Shaping a minibinder against an archease domain

A tyrosine, with its broad ring and polar tip, stands out on a helix of the target, an archease domain-containing protein from a Euryarchaeota archaeon. It shares a hydrophobic patch with a second tyrosine, a leucine and a valine, flanked by charged residues.

The target sequence is: MSWWIMPTTADIGFRAFSDSPMGILRESALALQGIQLSDTGKEFLDGHIRHVAEWSIPFGRLDIERTLVRWLEEVLYNSYVEDKWLVESEIFLDQEYLRAQVLWVDSRDVELEIEVKAVTLHDLVVREISPGEVVSGVEGVPAFEGPGWMAQVVLDI

The starting binder, 94 residues long, is: NEVRELVEDALDFIESVIDAVEDAIENLDDAEELEEELEEAKEEFEVAKGYRYYFEDFDDDEDLEDLVDEASSHFRRLLYALGRLKRKIRKLQQ

Modelled complex:
Amino acid sequence: MSWWIMPTTADIGFRAFSDSPMGILRESALALQGIQLSDTGKEFLDGHIRHVAEWSIPFGRLDIERTLVRWLEEVLYNSYVEDKWLVESEIFLDQEYLRAQVLWVDSRDVELEIEVKAVTLHDLVVREISPGEVVSGVEGVPAFEGPGWMAQVVLDI
Amino acid sequence: NEVRELVEDALDFIESVIDAVEDAIENLDDAEELEEELEEAKEEFEVAKGYRYYFEDFDDDEDLEDLVDEASSHFRRLLYALGRLKRKIRKLQQ
Repeated sequence: MSWWIMPTTADIGFRAFSDSPMGILRESALALQGIQLSDTGKEFLDGHIRHVAEWSIPFGRLDIERTLVRWLEEVLYNSYVEDKWLVESEIFLDQEYLRAQVLWVDSRDVELEIEVKAVTLHDLVVREISPGEVVSGVEGVPAFEGPGWMAQVVLDI
Repeated sequence: NEVRELVEDALDFIESVIDAVEDAIENLDDAEELEEELEEAKEEFEVAKGYRYYFEDFDDDEDLEDLVDEASSHFRRLLYALGRLKRKIRKLQQ
């Protein structure tokens, strides 16, 4: 599935869509990383060795909104503190925990266009879209007809 | 208690990162923008140190989870800012 930037005046956001809650967690991480990269940064990542790791957080399907936020915070931590830039993930989502098999690249010289200060709770949405239900588009984001999942996240930049 | 110790450990770690960043900036020419960013981080760290006070005298806790979550969020934002600073320092050292 895919994700789309929601431009705002002072902040930036995205909507992500997928067939599953694991998929929405994956797509949201890709959106977070994609928003930050310049064109040069994207080319830099393509030329680098992928490393494998397992990342985990102690939140899961029982509280999917908290899980999404904590997952994105884990991605940011690895990007900024550990210099491990997530480029792909495979999510295993249990009731109480998330485990991810990730591919990461060394991000020390990656050029960013936008820096993220925090993942916010503002206008946070994580929900299942019923078959035949249409979520109206917003500026820059097409409408989506279920079945599926949607995440909407606003980032502090 | 265990929460108090975790908070102290986190603050000690953050302080050590601030000191390392400050030392690295001292060796750079024309680093005024980075010095401003570091000063902002130090101001944020002074606010973060307030959590030491809240957990030091905490005997009967209601909403302990909320306070821990608030402190954790504050520490993460600070670590992200310091990480971004380290990244900028590395670019200038090249």

The binder lays its third helix across this patch, target L76, Y77, Y80 and V81. All mutations are in the binder, and the starting design is the first running best. Every structure here, and every gain, loss or tie, is computed rather than measured.

What does Y80→M/Q94→K do? Predicted binding is improved, and this becomes the running best. The binder's tyrosine lay against target L76, Y77 and Y80 and hydrogen-bonded to the backbone of target E73. Methionine keeps target L76 and Y77 and reaches V81, while binder K94 gives up a hydrogen bond to target D109. A flexible hydrophobic chain may fit the patch better, though neither mutation is tested alone.

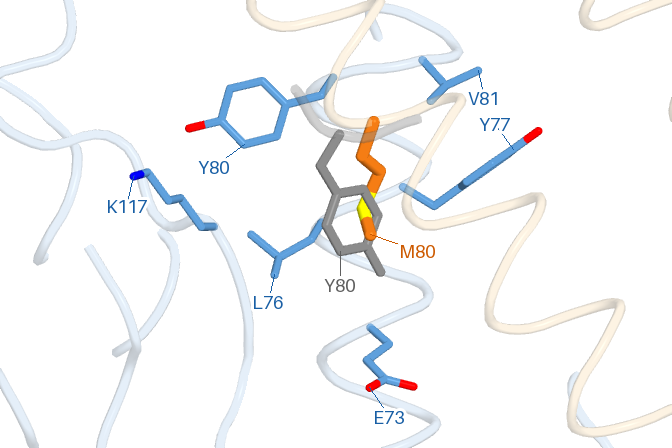
Y80→M near target L76, Y77, Y80 and V81, with the old side chain gray, the new one orange and target residues blue. Dashes in these pictures mark polar contacts in a single prediction; the discussion ignores those that don't recur across predictions.

How does R76→F/R87→Q fare? The calculation strongly disfavors it. Binder R76 had paired with target E74 and leaned on Y77, while binder R87 touched target Y80 and L112 and hydrogen-bonded to the backbone of S107 and V110. The new design cannot be placed reliably, so it is unclear which change matters.

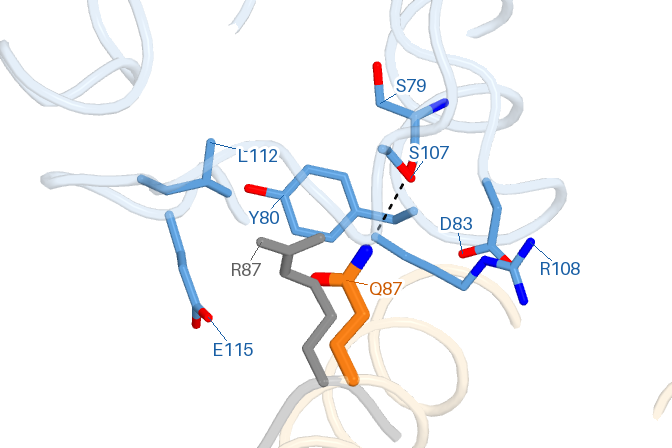
R87→Q with target Y80, S107 and L112.

What about E65→Y/S72→T? This design is favored and takes over as the running best. Neither position holds a steady contact with the target, before or after. A salt bridge appears between binder R90 and target D83, far along the helix, but the contacts do not clearly explain the gain.

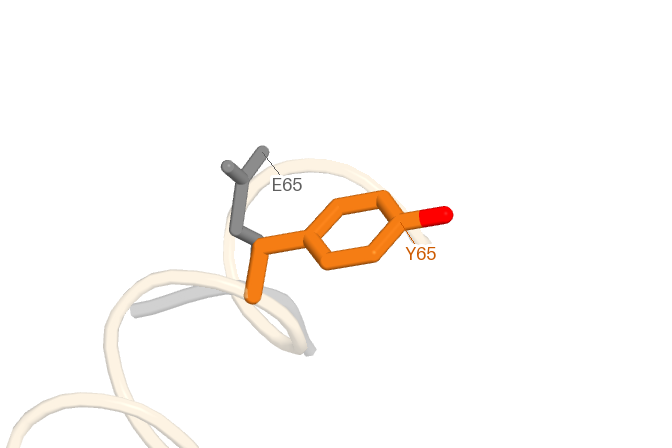
E65→Y, with no target residue near enough to draw.

Where does R76→Q/M80→N lead? Predicted binding is reduced. At binder position 76, the salt bridge to target E74 becomes a neutral hydrogen bond. Binder N80 still meets target L76 and Y77, trading V81 for Y80, but brings a polar amide into hydrophobic surroundings. Either change could be costly.

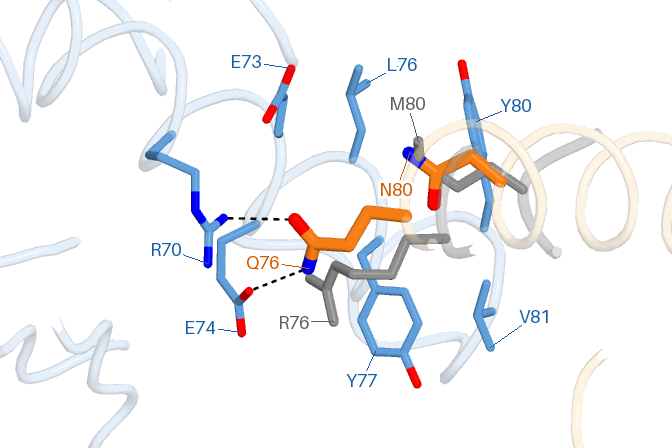
R76→Q/M80→N beside target E74, L76, Y77 and Y80.

Does R84→Q/K94→N change the outcome? Predicted binding is about the same, so the running best stays. Binder R84 stretched along target Y80, E115 and K117; the shorter glutamine keeps Y80 and hydrogen-bonds to the backbone of target V116, perhaps a fair exchange. Binder K94 only grazed target D109, leaving asparagine little to lose.

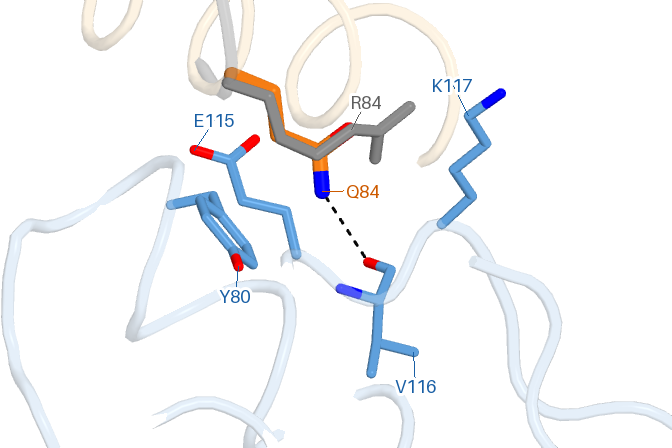
R84→Q among target Y80, E115, V116 and K117.

What happens with R76→P? It is disfavored by the calculation. Proline still touches target Y77, but the salt bridge to target E74 goes, as does the one between binder D69 and target R70. Proline also lacks the backbone hydrogen-bond donor a helix uses, which may add to the cost.

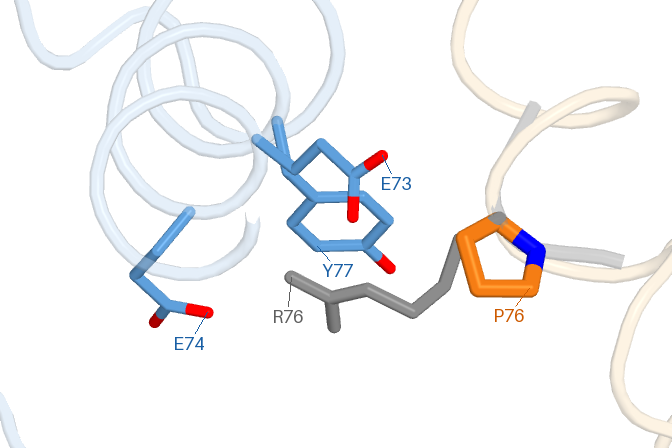
R76→P near target E73, E74 and Y77.

How is K88→H/R90→E received? Predicted binding is essentially unchanged, and the pair is not kept. Binder H88 replaces a salt bridge to target E115 with a hydrogen bond and close contact. Binder E90 loses the bridge to target D83 and only brushes R108. These peripheral charge pairs seem to contribute little.

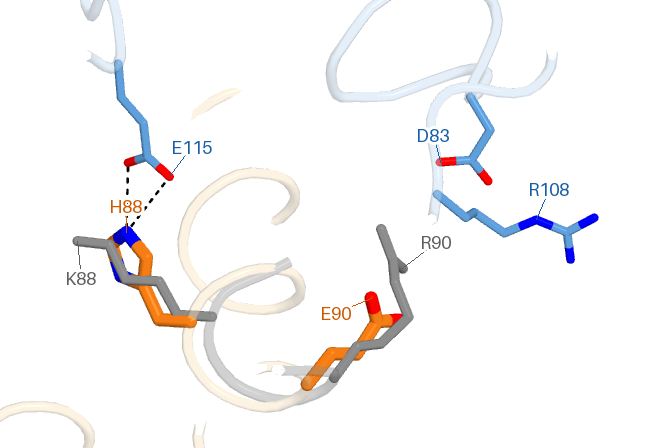
K88→H/R90→E with target D83, R108 and E115.

What follows from L79→Q/G83→V? Predicted binding is reduced. Binder Q79 rests on target Y77 as leucine did and adds a hydrogen bond to it. Binder G83 skimmed target Y80, and valine only skims Y80 and V81. Nearby, binder M80 loses target V81, binder R84 loses target Y80, and binder R87 loses its bond to target S107, suggesting that the helix sits less well.

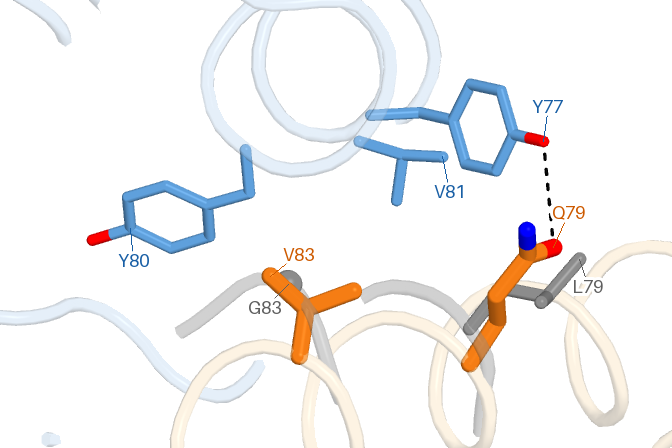
L79→Q/G83→V facing target Y77, Y80 and V81.

And D69→Q/G83→L? Predicted binding is greatly reduced, and no dependable arrangement of the complex emerges. Glutamine cannot form the salt bridge that binder D69 made with target R70, and leucine may crowd target Y80 where glycine left room. Both explanations are inferences from the earlier structure.

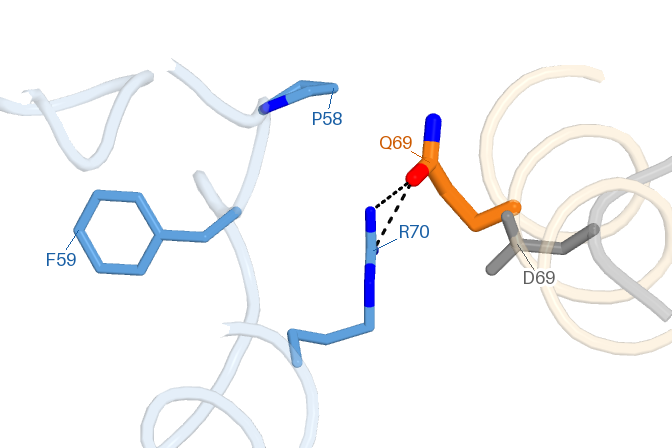
D69→Q with target P58, F59 and R70.

What does S73→E/R87→K bring? The calculation disfavors it. Binder S73 scarcely reached target R70; glutamate forms a salt bridge there, but binder D69 loses its own, so one bridge merely replaces another. Binder K87 keeps target Y80, L112 and the backbone bond to S107, but misses V110. Arginine's branched tip may be better suited to holding both backbone sites.

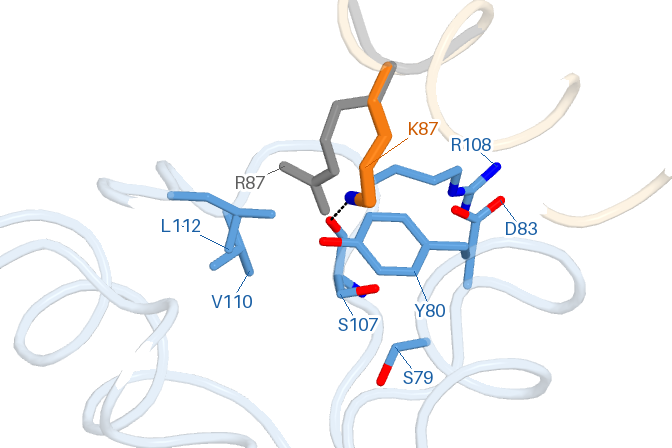
R87→K near target Y80, S107, V110 and L112.

How does M80→H/R87→K compare? It is strongly disfavored, and the binder shifts on the target. Binder H80 keeps target L76 but leaves Y77 and V81 for Y80, K117 and the backbone of V116. Binder K87 pairs with target D83 and abandons S107, V110 and L112. The new polar contacts apparently fail to repay these losses.

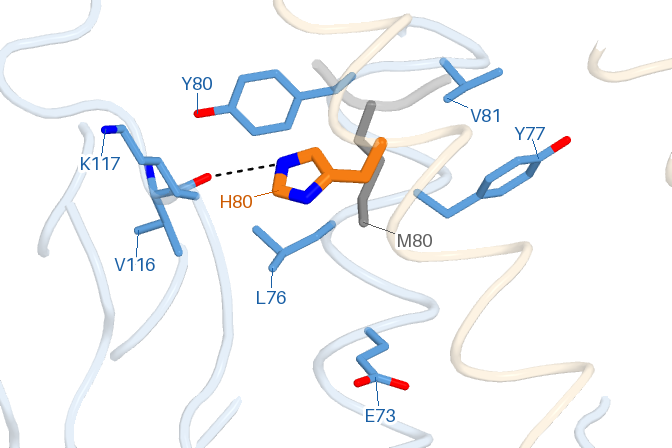
M80→H among target L76, Y77, Y80, V116 and K117.

What is the effect of D69→E? Predicted binding holds about level, and the running best retains aspartate. Both acids form a salt bridge with target R70, whose flexible side chain probably accommodates the extra length.

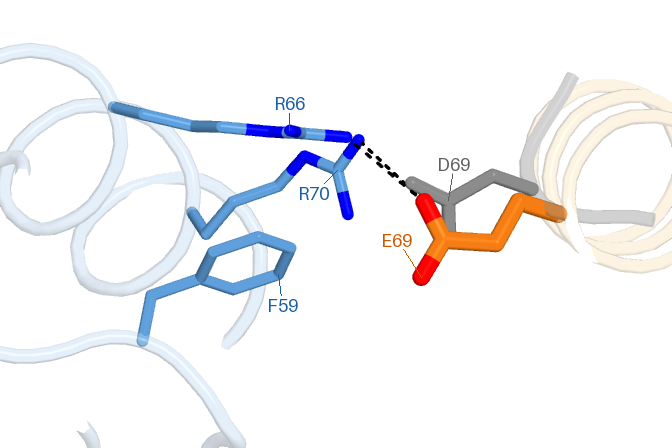
D69→E beside target F59, R66 and R70.

What does the calculation make of M80→F? Predicted binding is sharply reduced. Phenylalanine keeps target L76 and Y77 and exchanges V81 for E73 and Y80, while binder R76 comes away from target Y77. Hydrophobicity alone seems insufficient here: a rigid ring may fit poorly where methionine can bend.

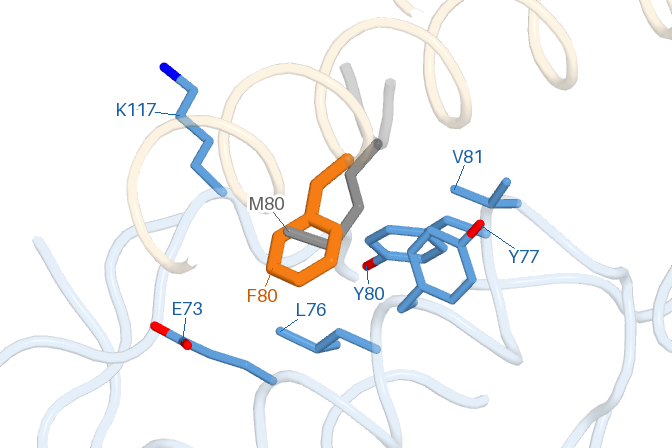
M80→F with target E73, L76, Y77 and Y80.

How does R76→Q do by itself? It is disfavored. Glutamine stays against target Y77 but loses the salt bridge to E74, and a new bridge between binder D66 and target R66 evidently does not compensate. The earlier result for R76→Q/M80→N therefore cannot be pinned on asparagine.

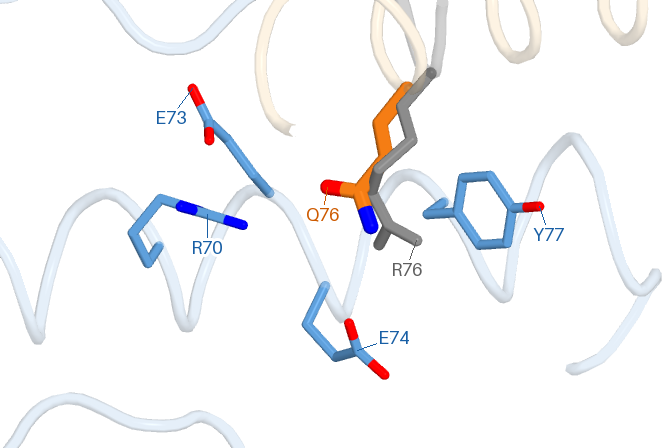
R76→Q near target E73, E74 and Y77.

What about R76→Y? Predicted binding is improved, making this the running best. In place of arginine's salt bridge, tyrosine hydrogen-bonds to target E74 and spreads its ring over target E73, E74 and Y77. Binder F13 gains target Y77 and binder Y65 gains target R61, although binder M80 loses target Y77 and V81. A large side chain that also engages E74 seems to suit this spot, even without a charge.

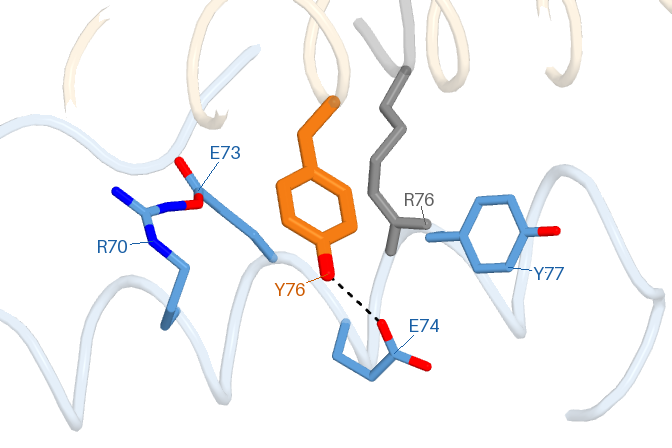
R76→Y with target R70, E73, E74 and Y77.

Where does D61→E/S73→H land? The calculation disfavors it. Binder position 61, in a loop, has no lasting target contact with either acid. Binder S73 hydrogen-bonded to target R70 and E73, and histidine keeps only E73. Backbone hydrogen bonds between binder D69 and target R70, and between binder R84 and target V116, also vanish, perhaps because the ring needs more room.

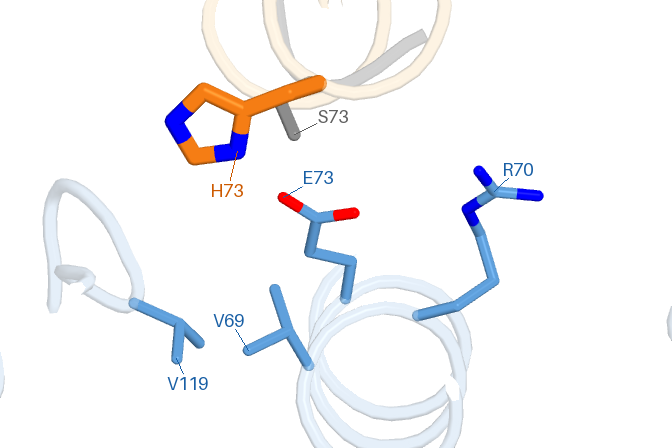
S73→H near target V69, R70 and E73.

The best design overall carries E65→Y/S72→T/R76→Y/Y80→M/Q94→K. The calculation strongly favors it over the start and predicts its interface with confidence.

Its sequence is: NEVRELVEDALDFIESVIDAVEDAIENLDDAEELEEELEEAKEEFEVAKGYRYYFEDFDDDEDLYDLVDEATSHFYRLLMALGRLKRKIRKLQK

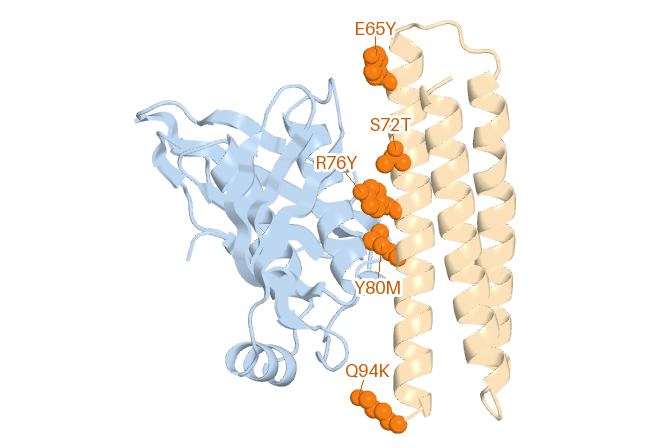
The final complex, with the target pale blue, the binder pale orange and side chains that differ from the start as orange spheres.

What, then, does this target want? The predictions favor a helix that covers the hydrophobic patch and makes polar contacts on either side. At binder position 76 they favor tyrosine, then arginine, both able to lie against target Y77 while bonding to E74. At binder position 80 they favor flexible methionine against target L76 and its neighbors. An acid at binder position 69, either aspartate or glutamate, pairs with target R70.

Less certainly, since the evidence comes from paired mutations, they favor binder R87 for the backbone of target S107 and V110, binder L79 for target Y77, and small side chains at binder positions 73 and 83. Binder positions 84, 88, 90 and 94 appear more tolerant. The predictions argue most clearly against proline or glutamine at binder position 76 and phenylalanine at 80, and more tentatively against polar residues at 79 or 80 and added bulk at 73 or 83.